A phenylalanine ringed by lysines marks one end of the binding site on the target, an LTXXQ motif protein from Bacteroidota. The binder is a 65-residue minibinder with two helices. All structures and changes in binding described here are computed, not measured.

Target sequence: MKRKLFILGLMIFTAMSLSAQLPKFMELSPEVRAKTHTEWMITTLKLNPNLSEKIYSINLQFAKEVEPVKSDEISKFKKIKIIRNADGERLKQFKTFMTPDQVETYIQKRKELFDEERKREKESAKN

Starting binder: DDDDEDEFRAEAREELRAFRSLLRRYRRAVASGSASEEEIRELKSDLAVIRDDIQIARAIALSDN

Folding the sequences together gives this model.
């Protein structure tokens, strides 16, 4: 249960805190979530800081588009569709100014965050 | 809902078809020896994106418990 909710949340907030609990992070505003993800992207991908406003605008659009997934009234399949559509739009926009290598690195680095959080959850469950 | 799951399955089939098509393009580009390095990098990046999308969607779909 908790691991499955975390997987869904990770897709929404890939750069979130390595120690974050999914429910607490999802309680943050779309603005805070977008800011956090933007700052992580700049730092991790070593992007020029002058891109911050453009990246923030893109991440804010994503954060707002995925807000409906917080609802218990929609199926997990519809939640998947909302997330995929929003992320597809986000990646399309990133591709207008990020190189293919930068995009591939972004995908790899956010996958690493997912794997690290899953590992940490497994260690917590043992205790 | 059954309708939401049916739509998901249809979209998953479309996405898998797109992945296979992209993989064929990548393999042809590598084998031809005439594709630029930039073209190869773009195909690799596109493959990484669609593979990640497929993996995440599958993980969420299997998360009933």
């Amino acid at each position: 249960m908790k691991r499955k909710l975390f997987i869904l949340g990770l897709m929404i907030f890939t750069a979130m805190s390595l120690s974050a609990q999914l429910p607490k992070f999802m309680e943050l505003s779309p603005e805070v979530r977008a800011k956090t993800h933007t700052e992580w992207m700049i730092t991790t991908l070593k992007l020029n800081p002058n891109l911050s406003e453009k990246i923030y605008s893109i991440n804010l659009q994503f954060a707002k588009e995925v807000e409906p997934v917080k609802s218990d009234e929609i199926s997990k399949f519809k939640k998947i569709k909302i997330i995929r559509n929003a992320d597809g739009e986000r990646l399309k926009q990133f591709k207008t100014f990020m190189t293919p290598d930068q995009v591939e690195t972004y995908i790899q680095k956010r996958k690493e965050l997912f794997d690290e959080e899953r590992k940490r959850e497994k260690e917590s469950a043992k205790n | 809902d059954d309708d939401d799951e049916d739509e998901f399955r249809a979209e998953a089939r479309e996405e898998l078809r797109a992945f296979r098509s992209l993989l064929r393009r990548y393999r042809r580009a590598v084998a031809s020896g005439s594709a630029s390095e930039e073209e190869i990098r773009e195909l690799k990046s596109d493959l990484a994106v669609i593979r990640d999308d497929i993996q995440i969607a599958r993980a969420i779909a299997l998360s009933d418990n």

That phenylalanine is target Phe77, and binder Phe8 rests against it and target Ile80. Acidic side chains on the binder's first helix pair with target Lys81 and Arg84, while its second helix crosses target Leu91, Pro100 and Ile107. Every mutation is in the binder, and each mutant is built from and compared with the best design so far.

Q: What do Phe8Leu in the first helix and Ala61Glu in the second do?

A: Computed binding goes down sharply. Phe8 lay against target Phe77 and Ile80, and the Ala61 backbone hydrogen-bonded to target Lys76. The mutant cannot be placed reliably, so neither mutation can be singled out.

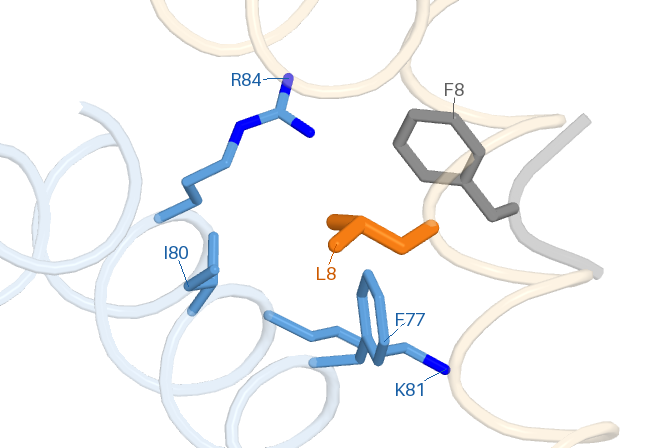
Phe8Leu, with the old side chain gray, the new one orange, and target Phe77, Ile80, Lys81 and Arg84 blue. Each close-up shows one of several predicted models, with close polar atoms joined by dashes; the discussion ignores those that don't recur across predictions.

Q: How do Glu5Arg and Glu11Pro fare in the first helix?

A: They come out far behind in the prediction, with no dependable binding arrangement. Glu5 touched target Phe77, and Glu11 formed a salt bridge with target Lys81. Proline may disrupt the helix, and nearby target lysines may repel arginine.

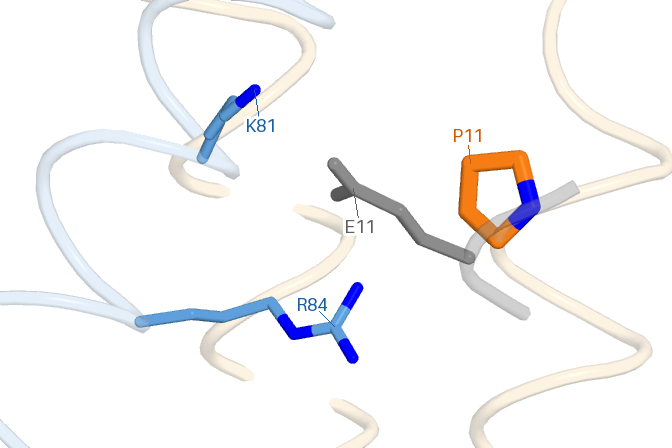
Glu11Pro, overlaid on the earlier pose, with target Lys81 and Arg84.

Q: What about Glu15Tyr in the first helix with Ile56Val in the second?

A: This mutant is predicted to bind far more weakly, and its position is uncertain. Tyrosine lacks the charge that paired Glu15 with target Arg84, a plausible cause since Ile56 had no lasting contact.

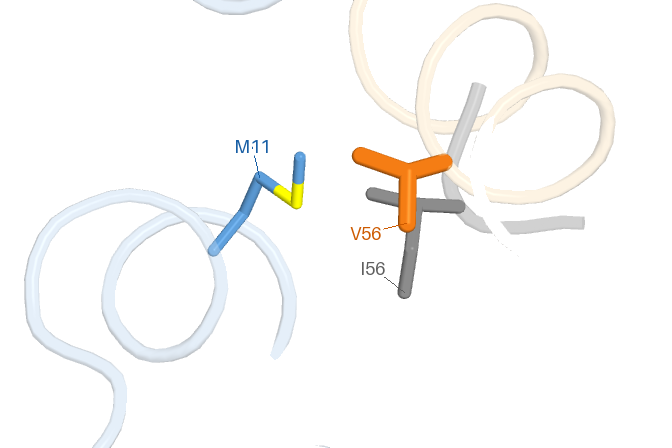
Ile56Val, overlaid on the earlier pose, with target Met11.

Q: What follows from Lys44Arg and Ser45Ala in the second helix?

A: Computed binding goes up, and both mutations are kept. Arg44 rests against target Glu104, which lysine only grazed. Ala45 gives up serine's hydrogen bond to the target Pro100 backbone but touches both that proline and target Val103, suggesting that a methyl group suits this nonpolar patch. Either mutation could supply the gain.

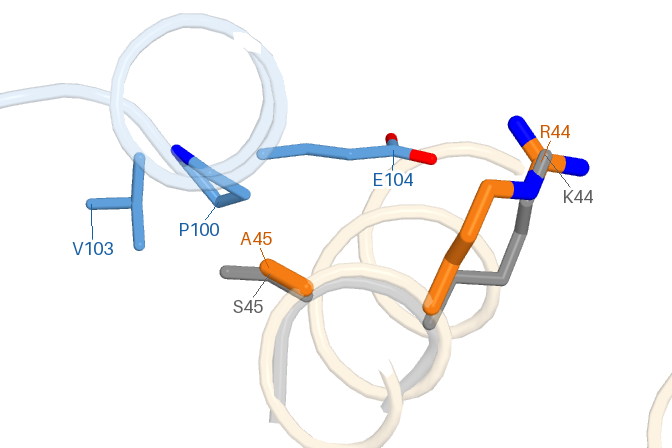
Ser45Ala and Lys44Arg with target Pro100, Val103 and Glu104.

Q: How does Glu15Gly perform alongside Ala57Leu in the second helix?

A: The pair is computed to be strongly unfavorable. Glycine removes the salt bridge to target Arg84 and may loosen the first helix. Ala57 only brushed target Ile80, whereas leucine meets target Arg84. The binder also shifts, losing Asp53's packing against that arginine and Ala61's hydrogen bond to target Lys76.

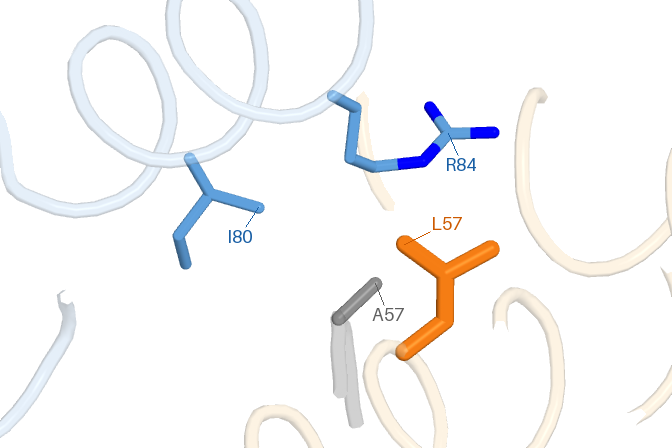
Ala57Leu with target Ile80 and Arg84.

Q: What happens with Glu11Asp and Arg44Asn?

A: Computed binding goes down steeply. Glu11 bridged target Lys81 and Arg84 in the best design so far, but aspartate reaches only the lysine. Asn44 keeps little of arginine's contact with target Glu104. Both replacements may simply be too short.

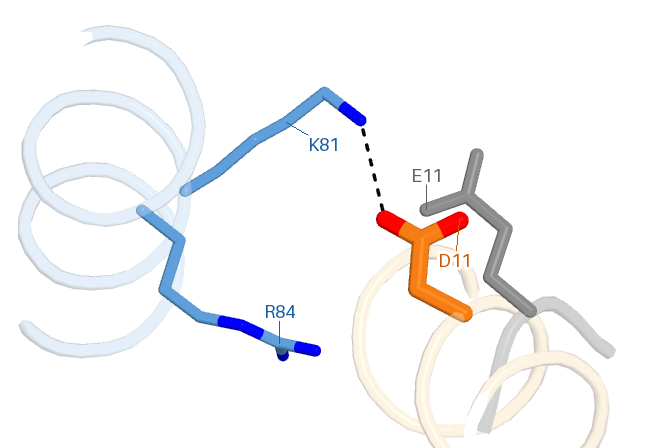
Glu11Asp with target Lys81 and Arg84.

Q: And Asp4Glu in the first helix with Ala48Gln in the second?

A: In the prediction, this mutant comes out far behind. Glu4 preserves the hydrogen bond to target Ser75, but Gln48 merely skims target Glu104 and Ile107, where alanine sat against the isoleucine. The binder moves, and Ala45 leaves target Pro100 and Val103. New contacts elsewhere apparently do not compensate.

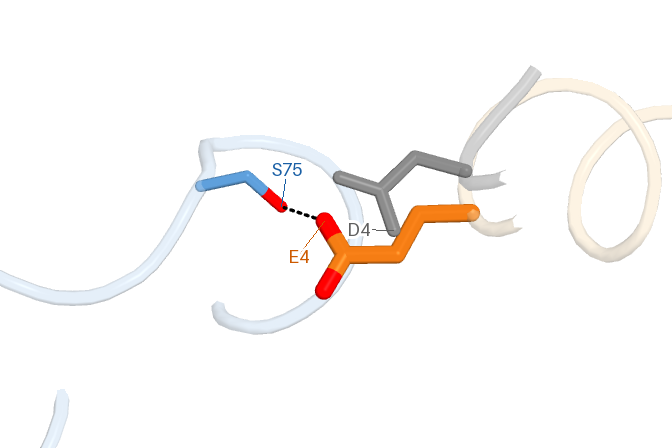
Asp4Glu with target Ser75, the old binder overlaid on the new pose.

Q: What is the effect of Arg44Lys with Ala48Leu?

A: The mutant is predicted to bind more weakly. Lys44 keeps contact with target Glu104 and even forms a salt bridge to it. Position 48 trades target Ile107 for that same glutamate, probably a poorer partner for a nonpolar side chain.

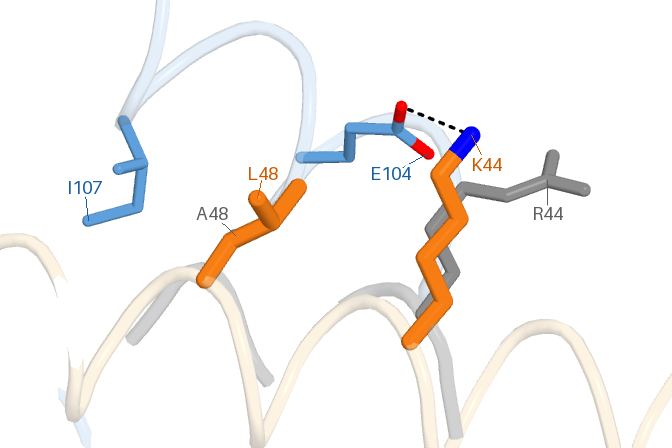
Ala48Leu and Arg44Lys with target Glu104 and Ile107.

Q: How does Ala48Ile fare with Ser63Pro in the binder's tail?

A: Together they are computed to be highly unfavorable. Ile48 touches target Glu104 as well as Ile107, but binder Arg44, Ala45 and Val49 lose their packing against target Glu104, Val103 and Leu91, respectively. The extra bulk may prop the helix away. Pro63 also loses the backbone hydrogen bond to target Lys76.

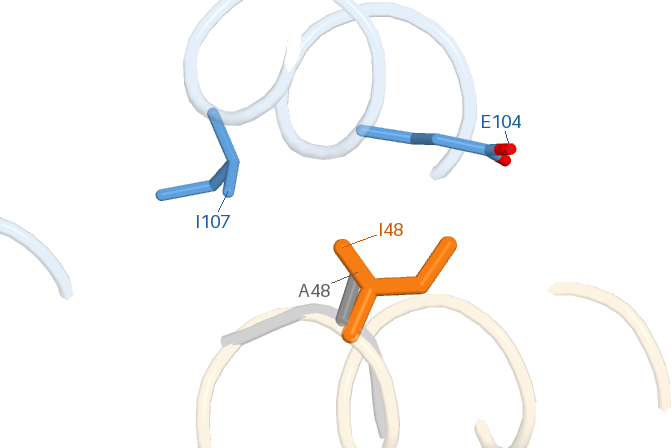
Ala48Ile with target Glu104 and Ile107.

Q: What about Phe8Tyr and Leu16Val in the first helix?

A: This mutant comes out ahead in the prediction and becomes the best design so far. Tyr8 keeps an aromatic ring against target Phe77 and Ile80, while position 16 has no persistent contact before or after. These contacts do not explain the gain.

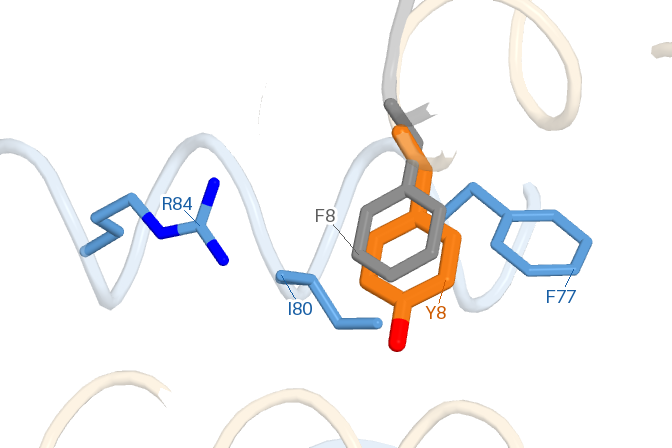
Phe8Tyr with target Phe77, Ile80 and Arg84.

Q: What do Tyr8His and Ser63Asn do?

A: Computed binding goes down a long way, and no trustworthy pose emerges. Tyr8 covered target Phe77 and Ile80, and the Ser63 backbone hydrogen-bonded to target Lys76. Histidine, like leucine earlier, may cover the patch less well than a six-membered aromatic ring, though neither is tested alone.

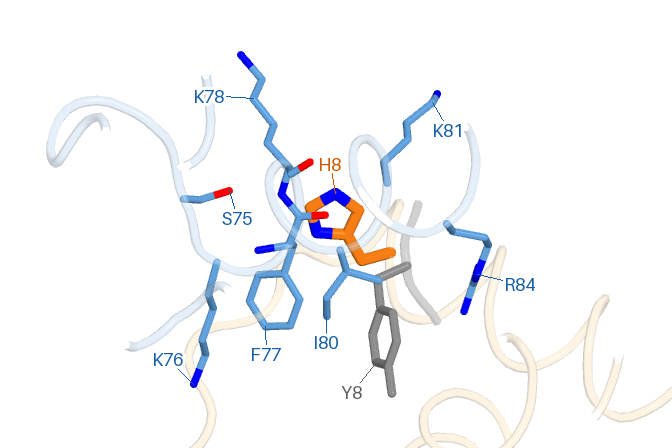
Tyr8His, overlaid on the earlier pose, with target residues including Phe77, Ile80 and Lys81.

Q: How do Arg41Phe and Ala61Val perform in the second helix?

A: They are computed to be unfavorable. Phe41 still touches target Pro100 but loses arginine's salt bridge to target Asp101. Val61 retains the backbone hydrogen bond to target Lys76 and adds contact with target Phe77. The lost charge pair may outweigh the added packing.

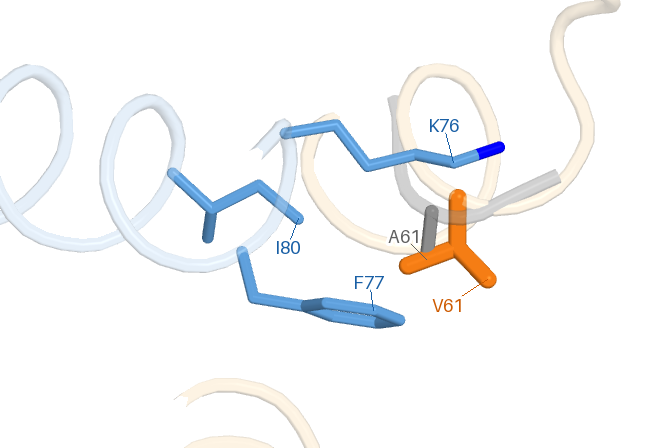
Ala61Val with target Lys76, Phe77 and Ile80.

Q: What follows from Glu7Gln in the first helix with Arg44Met?

A: The binder is predicted to bind much more weakly and has no reliable placement. Glu7 paired with target Lys81, and Arg44 with target Asp101 and Glu104. The replacements are roughly similar in size but neutral, which points to lost charge.

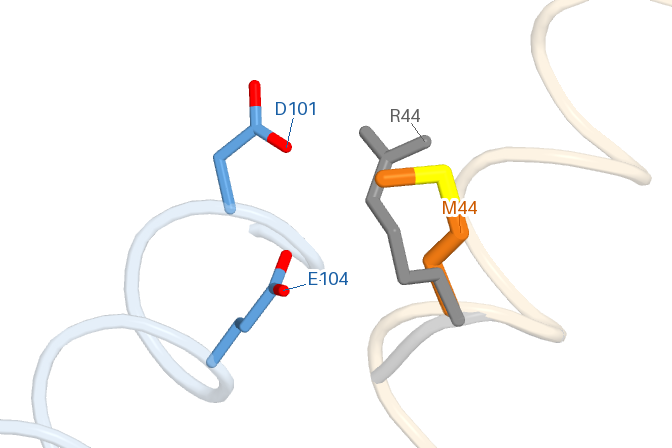
Arg44Met, overlaid on the earlier pose, with target Asp101 and Glu104.

Q: What happens when Asp4Glu is combined with Glu15Trp?

A: The pair comes out far behind in the prediction, its pose unresolved. Asp4 hydrogen-bonded to target Ser75, and Glu15 paired with target Arg84. Tryptophan, like tyrosine and glycine, cannot supply that salt bridge, although Asp4Glu may contribute too.

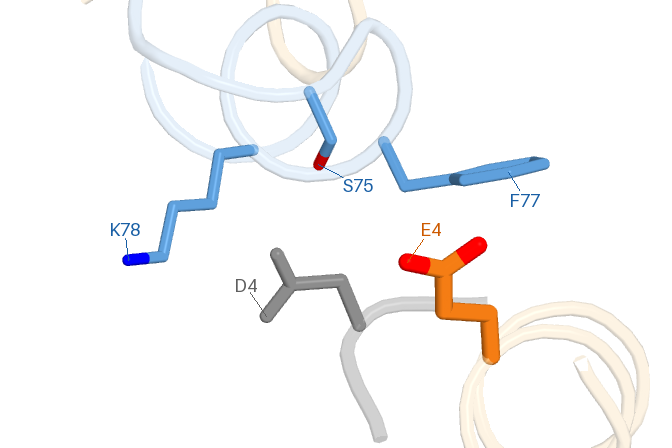
Asp4Glu, overlaid on the earlier pose, with target Ser75, Phe77 and Lys78.

Q: And Phe19Tyr in the first helix with Leu62Asn at the end of the second?

A: This mutant is predicted to bind more tightly, so both mutations are carried forward. Neither residue at position 19 makes lasting contact, and Asn62 drops leucine's faint touch on target Lys76. The contacts offer no clear reason for the gain.

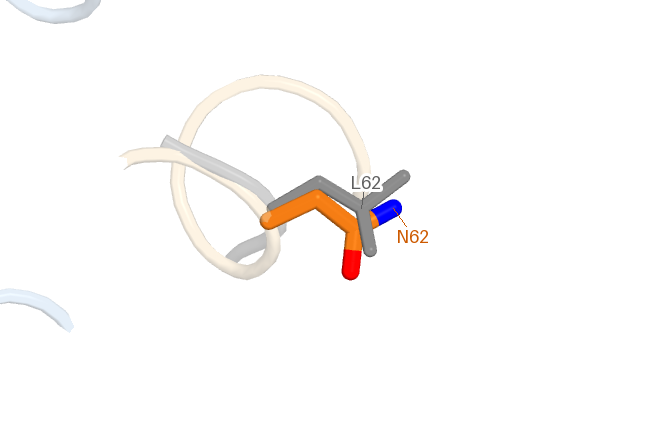
Leu62Asn, with no target residue close enough to draw.

Q: What is the effect of Ser34Glu between the helices and Asn65Asp at the binder's tip?

A: Computed binding stays about level, and neither mutation is kept. Position 34 remains off the interface, and position 65 still only grazes target Lys76, so the added charges probably lack close partners.

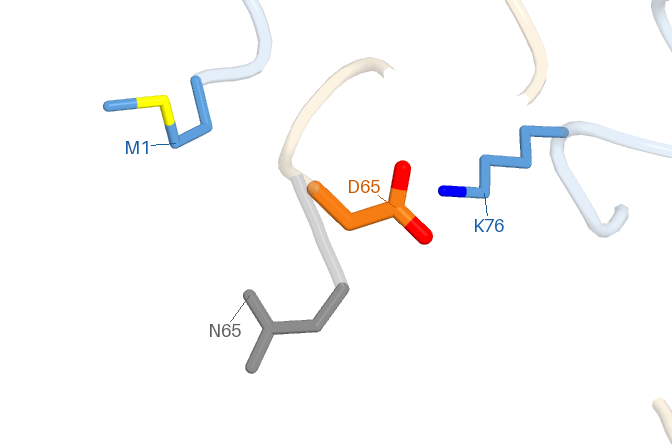
Asn65Asp with target Met1 and Lys76, the old binder overlaid on the new pose.

The best design overall carries Phe8Tyr, Leu16Val, Phe19Tyr, Lys44Arg, Ser45Ala and Leu62Asn. It is predicted to bind far more tightly than the starting binder, with a confidently modelled interface.

Final binder: DDDDEDEYRAEAREEVRAYRSLLRRYRRAVASGSASEEEIRELRADLAVIRDDIQIARAIANSDN

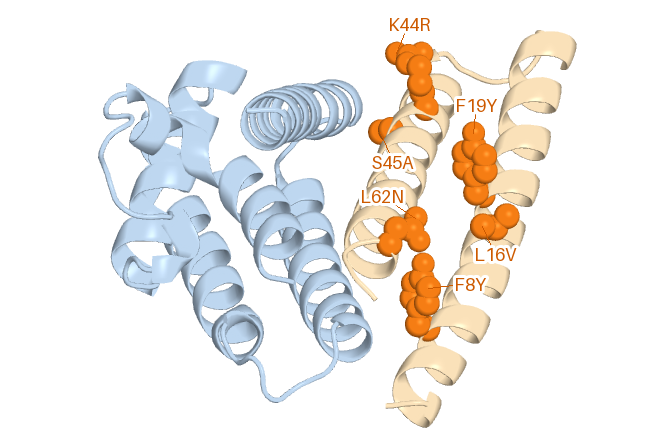
The final complex, with the target pale blue, the binder pale orange and the mutated side chains as orange spheres.

Because the mutations come in pairs, preferences at single positions are inferences. On the binder's first helix, the predictions favor tyrosine or phenylalanine at position 8 against target Phe77 and Ile80, with glutamates at 7, 11 and 15 reaching target Lys81 and Arg84. Binder Asp4 supplies a hydrogen bond to target Ser75.

On the second helix, they favor arginines at 41 and 44 near target Asp101 and Glu104, and small alanines at 45 and 48 against target Pro100, Val103 and Ile107. Binder Val49 and Ile60 add nonpolar packing, and Asp46, Asp52 and Asp53 add salt bridges, though none of these is varied. The predictions argue against neutralizing or shortening the charged side chains at the interface, putting proline or glycine in the first helix, and adding bulk at position 48.